A lysine on one strand of archease marks the site studied here, and around it lie exposed phenylalanines, several acidic side chains and a loop bearing an arginine. This archease comes from the Terrabacteria group, and the sequence may cover just one domain. Its partner is a 68-residue minibinder that approaches with two helices and a loop.

Target sequence: MRTNPGGYRTFDHTADIGLEAWGPTLAEALRAAADGLQALLVRAGPVRERVRRKFNVRAPDVAALTVAWLNELIFAFDVDFLVFRRFEVRAAAPTELTALGYGETVDRSRHQVGTAVKAATYHDLVVAVDPATTRIRVVLDV

Starting binder: SYFERIKEGIEKADSETNAELIYEKAKRLKEEGGYSNESNPELKISAEEAEELYELAKKKLEEVLKKQ

Backbone model:
């Protein structure tokens, strides 16, 4: 399988950056959002799958879950210096996700570090969960 | 808290690359007088906290560079 279901794009939002992501399910949209964040964190250079990191995220609703998920990834970069090549995401409920991230520690000889992302925010946040698609729109404070 | 998360990153930064990365983040926080966002009040870092993080990160980077 060379393709992942879902997609993402970024957009300008005043002085910040917006991230839009989508997929056929909540889990795939959350995975696509994680991919979009990683593309901002590492602008260029291949990320290898040297380590595997488990994530367990709980939140009171799907909007909070989305923000918490992305902030855990920002913290993985800030605290553990990890960047990811890909993710496997499961979201059996709108309040809980589990994921595996496959990546490596940042290496400036191979990775071009990109946007300094401070946080994922609730500002203008949209998480629309429909039967055929889930769409996420999140503003990242940079 | 966001402050404690960044502090943890400083403590874990045991290579030159990692110490430089977290130092640059702490420096930016200090230069901007901390961090606040009305939509995410739980992520606030005061100017005093940012100054503390900057000094911790600077000391950590100096320690890492000495060992090289």
């Amino acid at each position: 399988m060379r393709t992942n279901p879902g997609g993402y794009r970024t957009f300008d939002h005043t002085a910040d950056i917006g991230l839009e992501a989508w997929g056929p399910t909540l889990a795939e949209a959350l995975r696509a959002a994680a991919d979009g964040l990683q593309a901002l964190l590492v602008r260029a250079g291949p990320v290898r799958e040297r380590v595997r990191r488990k994530f367990n995220v709980r939140a009171p609703d799907v909007a909070a879950l989305t923000v918490a998920w992305l902030n855990e990834l920002i913290f993985a970069f800030d605290v553990d210096f990890l960047v990811f090549r890909r993710f496997e995401v499961r979201a059996a409920a709108p309040t809980e996700l589990t994921a595996l991230g496959y990546g490596e520690t940042v290496d400036r000889s191979r990775h071009q570090v990109g946007t300094a992302v401070k946080a994922a925010t609730y500002h203008d946040l949209v998480v629309a969960v429909d039967p055929a698609t889930t769409r996420i729109r999140v503003v990242l404070d940079v | 808290s966001y402050f404690e998360r960044i502090k943890e990153g400083i403590e874990k930064a045991d290579s030159e690359t990692n110490a430089e990365l977290i130092y640059e983040k702490a420096k930016r926080l200090k230069e901007e007088g901390g961090y606040s966002n009305e939509s995410n009040p739980e992520l606030k870092i005061s100017a005093e906290e940012a100054e503390e993080l900057y000094e911790l990160a600077k000391k950590k980077l100096e320690e890492v560079l000495k060992k090289q």

All structures and outcomes here are computed, not measured, with each shift in binding reflecting how a model judges the variant's interface. Every change is made to the binder, in the best design so far.

If Arg5His, Leu21Thr and Tyr35Asn were the only differences from the starting design, would binding remain the same?

Prediction: No, it would decrease sharply. In the starting binder, Arg5 of the first helix forms a salt bridge with target Glu72 and lies against Phe75. Leu21, in the second helix, nestles among the target's Val106, Arg108 and Val113, while Tyr35, in the loop, rests on target Lys118 and hydrogen-bonds to Asp141. All three replacements are shorter, and the model cannot place the variant reliably, so the blame cannot be divided.

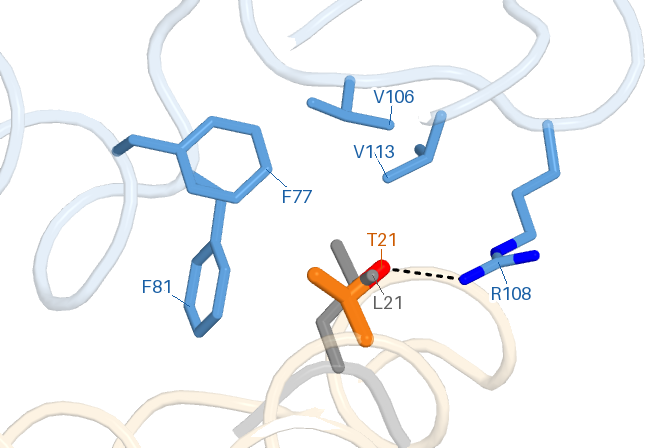
Leu21Thr beside target Val106, Arg108 and Val113, with the old side chain in gray, the new one in orange and target residues in blue. Here and below, any dashes link polar atoms that lie close in one sampled model; a bond that most other predictions lack is treated as absent in the text.

What consequence would you predict for target engagement from Tyr2Arg?

Prediction: Probably much stronger engagement, and the change is kept. Arginine at this spot in the first helix does what tyrosine did, lying against target Phe75 and hydrogen-bonding to the backbone of Lys118. Elsewhere, binder Ile6 and Glu8 lose their contacts with target Asp78 and Val79. The contacts do not explain the gain, though a positive charge may suit a target helix so rich in acidic residues.

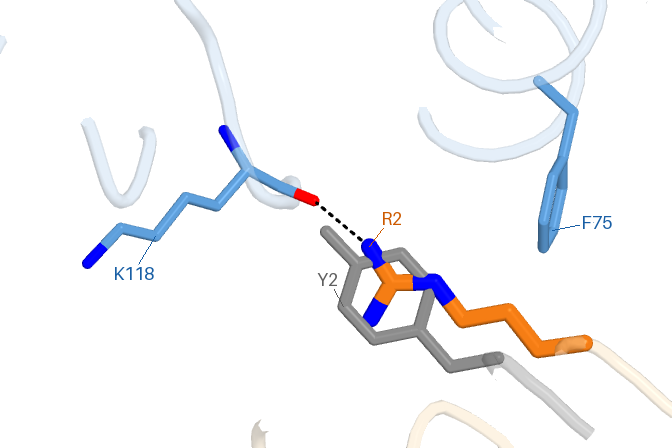
Tyr2Arg with target Phe75 and Lys118.

Are Arg5Glu, Ile22Arg and Asn40Leu together expected to increase affinity?

Prediction: No, a large decrease is expected, and no dependable pose emerges. Glutamate at position 5 would face target Glu72 with a like charge. Arginine brings a charge to where Ile22, in the second helix, covers target Phe81. In the binder's loop, leucine lacks the amide with which Asn40 can bond to the backbone of target Ala120 while touching Tyr122. Any of these could be responsible.

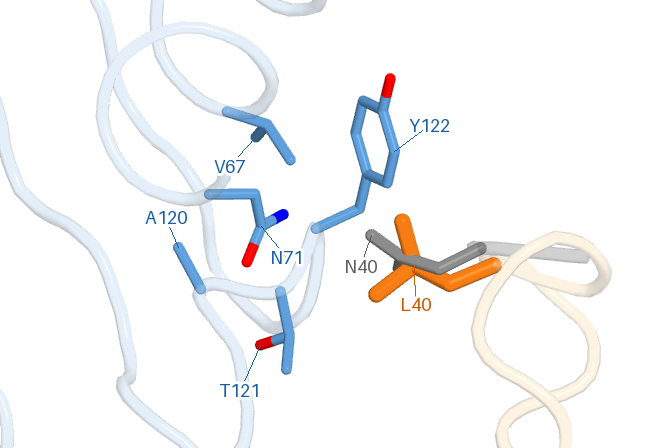
Asn40Leu with target Ala120, Thr121 and Tyr122.

A quick check on Arg28His: gain, loss or wash?

Prediction: A large loss. Arg28 reaches from the second helix to hydrogen-bond with the backbone of target Ala116 and Val142, and it lies along Lys118 despite their shared charge. Histidine makes no lasting contact with the target. Since this change comes alone, it suggests that arginine's reach and hydrogen bonds outweigh any repulsion from the lysine.

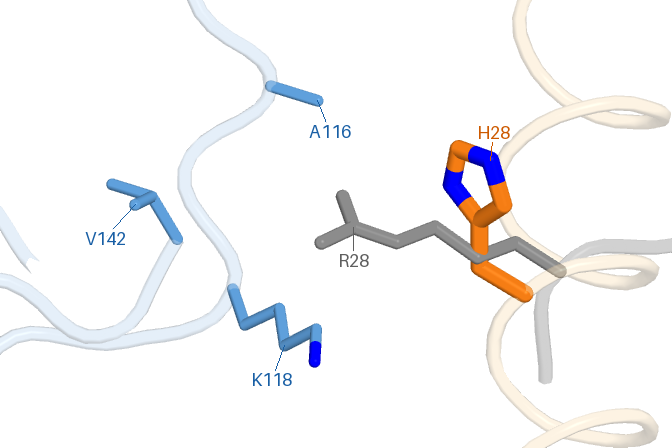
Arg28His with target Ala116, Lys118 and Val142.

Could you say whether Ala13Tyr with Ser39Gly is likely to hurt the interaction?

Prediction: Yes, it likely hurts badly, and the binder's position becomes uncertain. Ala13, in the turn between the first two helices, sits against target Phe81, where a tyrosine ring may not fit. Ser39 touches target Tyr122, and glycine would remove that side chain and could loosen the loop. The two effects cannot be separated.

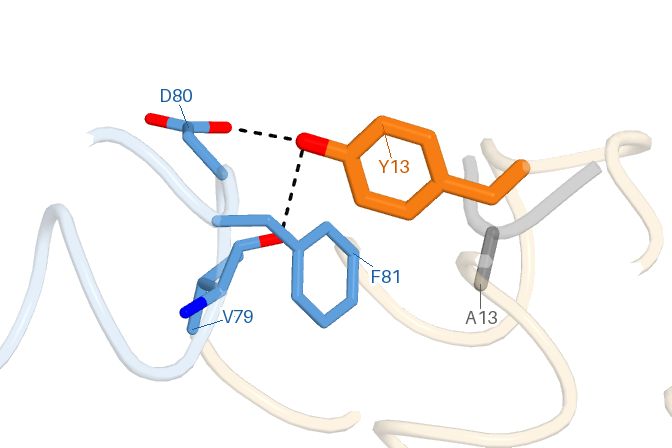
Ala13Tyr with target Val79, Asp80 and Phe81.

What happens to affinity when Glu8Ser and Glu32Asp are introduced?

Prediction: Affinity rises, and both changes are carried forward. Position 8, in the first helix, has no persistent target contact before or after. In the second helix, Asp32 keeps the salt bridge that glutamate made with target Lys118. Binder Lys25 gains a hydrogen bond to the backbone of target Val117, and Tyr35 now touches Ala119. The shorter acid may let the binder settle closer to this strand, but neither change is tested alone.

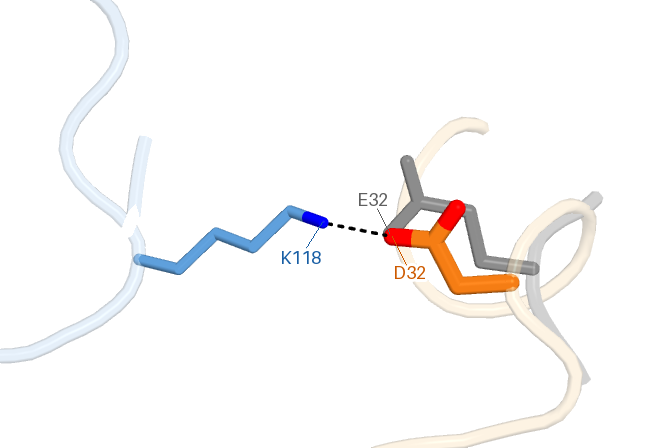
Glu32Asp with target Lys118.

If Ala13Val, Glu20Leu and Tyr35Phe were the only differences from the best design so far, would binding remain the same?

Prediction: No, it would fall steeply. Val13 still touches target Phe81, but Leu20, in the second helix, gives up glutamate's salt bridge to target Arg108. Phe35 keeps its ring against the target's Lys118 and Ala119, yet has no hydroxyl to bond with Asp141. The binder's loop picks up other contacts, including hydrogen bonds from Asn37 and Ser39, while Lys12 loses its salt bridge to target Asp80, and Arg2 and Leu21 each lose some packing. The missing polar pairings are a plausible cause.

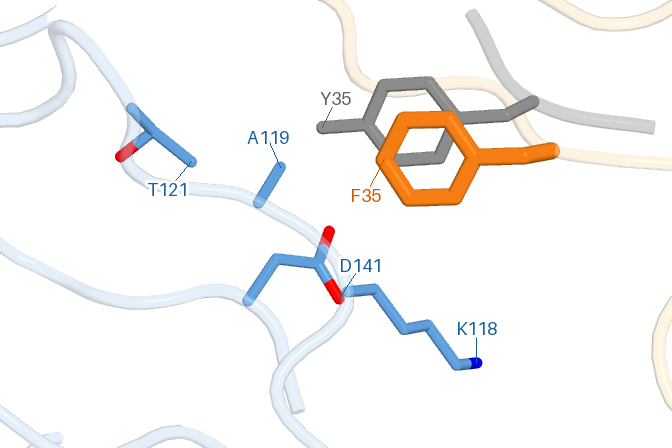
Tyr35Phe with target Lys118, Ala119, Thr121 and Asp141.

How would you expect Glu20Gln and Tyr35Lys to affect engagement?

Prediction: Probably much weaker engagement, with no trustworthy pose. Glutamine resembles Glu20 in shape but lacks the charge that pairs with target Arg108. Lysine at position 35 could in principle pair with target Asp141, but it removes the ring and puts a positive charge beside Lys118. Either change might account for the drop.

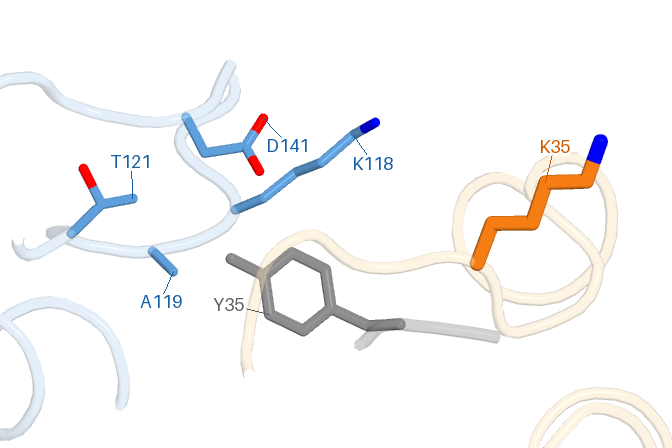
Tyr35Lys, laid onto the earlier design's pose, with target Lys118, Ala119 and Asp141.

Should Glu20Leu combined with Asp32Ser increase affinity?

Prediction: No, a large decrease is expected. Leu20 again loses hold of target Arg108, and Ser32 offers target Lys118 a hydrogen bond in place of a salt bridge. Added packing, of binder Leu21 on target Val113 and binder Arg28 on target Ala116, does not compensate. Every variant that removes the acid at position 20 fares poorly, which suggests that it matters, although each carries other changes too.

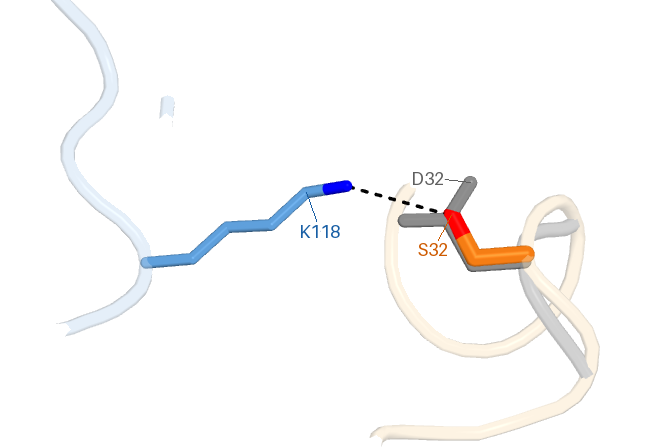
Asp32Ser with target Lys118.

Is Phe3Tyr a gain, a loss or a wash?

Prediction: A wash, so Phe3 stays. Neither ring at this position in the first helix keeps up a contact with the target, and the added hydroxyl presumably has nothing there to bond with.

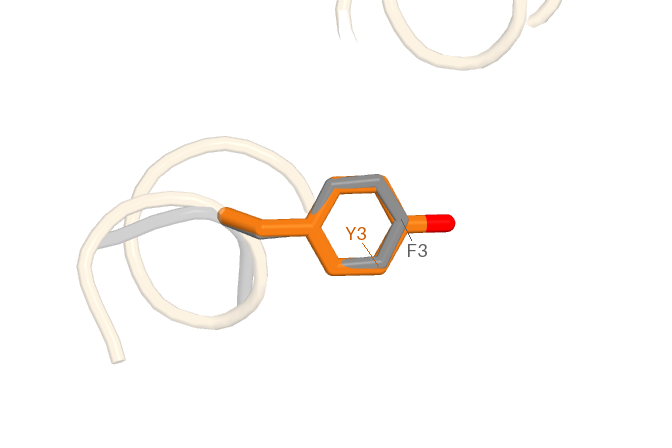
Phe3Tyr, with no target residue close enough to be drawn.

Are Ile6Leu, Asn37Asp and Lys44Asn likely to hurt the interaction?

Prediction: No, they should actually help, and all three are kept. In the first helix, Ile6 by now rests on target Val79, whereas Leu6 only grazes Asp78 and Val79. In the loop, position 37 just brushes target Thr121 in either form, and position 44 stays clear of the target. The new contacts appear elsewhere: binder Thr17 meets the target's Val106 and Asp107 and hydrogen-bonds to the backbone of Arg108, while binder Leu21 leaves Phe81 and Val106. A small shift of the second helix may underlie the gain, but no single change can be credited.

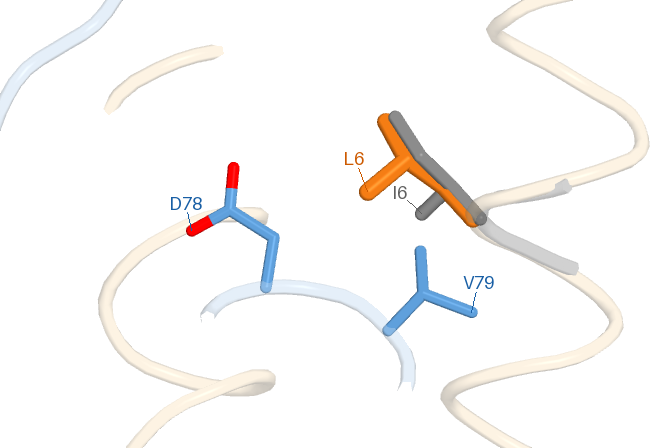
Ile6Leu with target Asp78 and Val79.

What happens to affinity when Gly9Ile enters the binder?

Prediction: Affinity falls sharply, and the model finds no convincing placement. Gly9, in the first helix, only skims target Val79 and Phe81. Such light contact might look like room for a hydrophobic side chain, but the result suggests that the helix passes too close to admit a bulky, branched one.

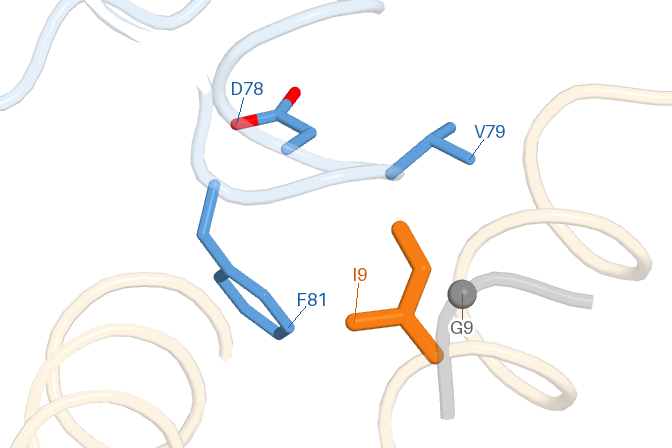
Gly9Ile with target Asp78, Val79 and Phe81.

With Leu21Arg and Glu24Pro as the only differences, would binding remain the same?

Prediction: No, it would decrease greatly, leaving the pose undetermined. Binder Leu21 lies against the target's Val113 and Arg108, and binder Glu24 forms a salt bridge with that same arginine. The variant brings a positive charge toward it and takes a negative one away. Proline is also likely to disrupt the second helix, so the problem may involve folding as well as charge.

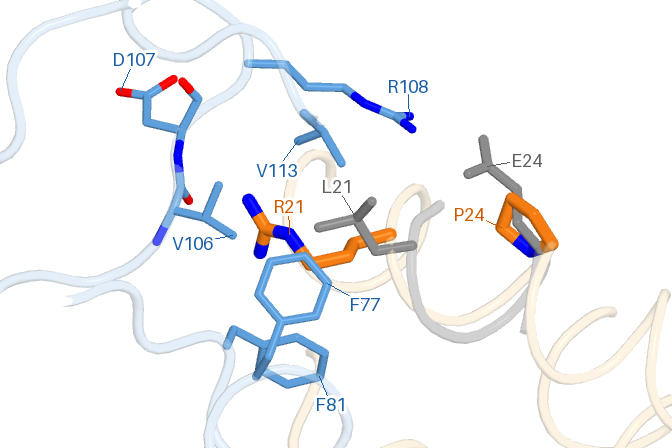
Leu21Arg and Glu24Pro, laid onto the earlier design's pose, with target Phe81, Val106, Arg108 and Val113.

What would you predict for engagement after Glu24Asp?

Prediction: Probably no change, and Glu24 is retained. Aspartate is one carbon shorter but still forms the salt bridge with target Arg108, whose long, flexible side chain can presumably meet either acid.

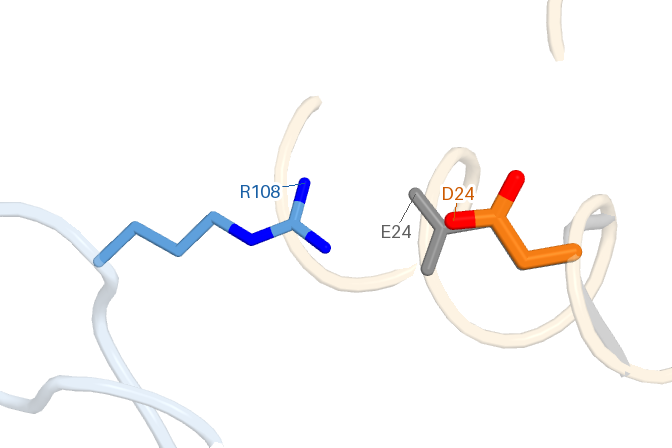
Glu24Asp with target Arg108.

Are Ile22Thr and Tyr35Ile expected to increase affinity?

Prediction: No, a large decrease is expected. Thr22 still touches target Phe81, though with less nonpolar surface to offer. Ile35 keeps only target Lys118, losing tyrosine's contact with Ala119 and its hydrogen bond to Asp141. Binder Thr17 also lets go of the target's Arg108 loop, and new packing by binder Leu6 and Leu29 does not make up the difference. The result fits a need for both ring and hydroxyl at position 35, although tyrosine is never replaced alone.

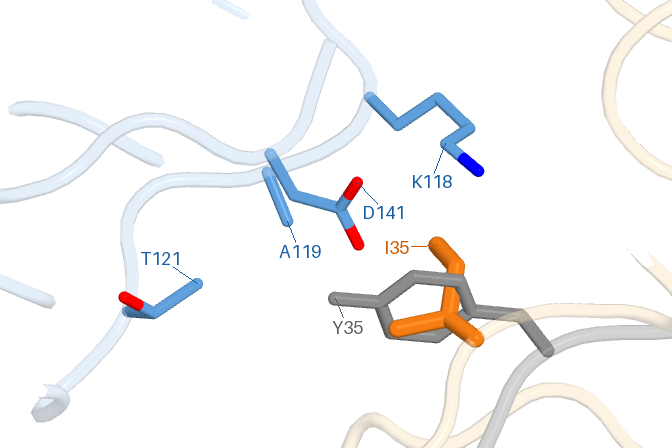
Tyr35Ile with target Lys118, Ala119 and Asp141.

Arg5Gly with Asp37Asn: gain, loss or wash?

Prediction: A large loss. Gly5 forfeits arginine's salt bridge to target Glu72 and retains only glancing contact with Phe75 and Val79. Binder Leu43 comes off Phe75 as well. Position 37 brushes target Thr121 as before, so the missing arginine is the likelier cause, though the return to asparagine may contribute.

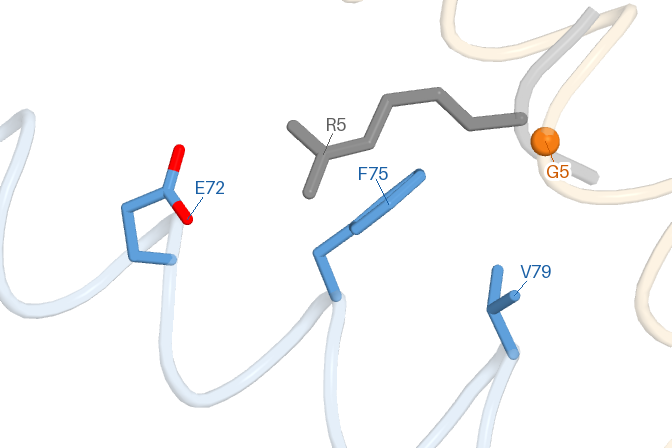
Arg5Gly with target Glu72, Phe75 and Val79.

The best design overall carries Tyr2Arg, Ile6Leu, Glu8Ser, Glu32Asp, Asn37Asp and Lys44Asn. It is predicted to bind far better than the starting design, and its interface is modelled with confidence.

Final binder: SRFERLKSGIEKADSETNAELIYEKAKRLKEDGGYSDESNPELNISAEEAEELYELAKKKLEEVLKKQ

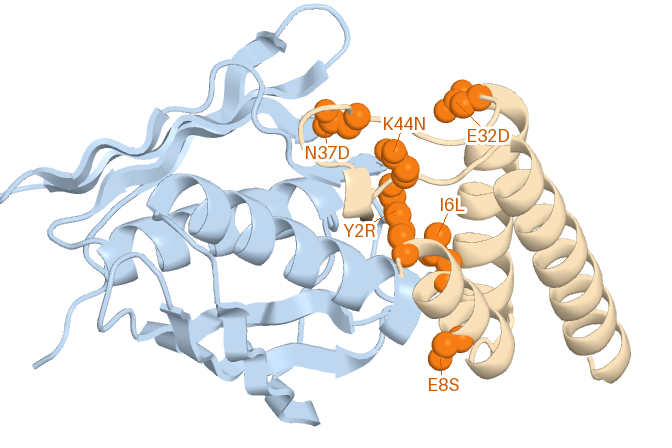
The whole final complex, with the target in pale blue, the binder in pale orange and the side chains that differ from the start as orange spheres.

For this target, the predictions favor nonpolar contact surrounded by well-matched charges. The target's Phe75 is covered by binder Arg2, Arg5 and Leu43, with Arg5 also pairing with Glu72. Its Phe81 is met by binder Ala13, Asn18 and Ile22, and its acidic Asp78 and Asp80 by binder Lys25 and Lys12. Target Arg108 is best served by acids at binder positions 20 and 24, either length sufficing at 24, with Leu21 and Thr17 alongside. Around target Lys118, the favored set is Arg28 reaching the target backbone, an acid at 32, and Tyr35 bonding to target Asp141, while binder Ser39 and Asn40 rest on target Tyr122.

The clearest predictions, from single changes, favor arginine over tyrosine at position 2 and warn against shortening Arg28 or crowding position 9. The combined changes more tentatively argue against removing or reversing paired charges, replacing Tyr35, enlarging Ala13, putting polar residues at 21 or 22, and placing proline in the second helix.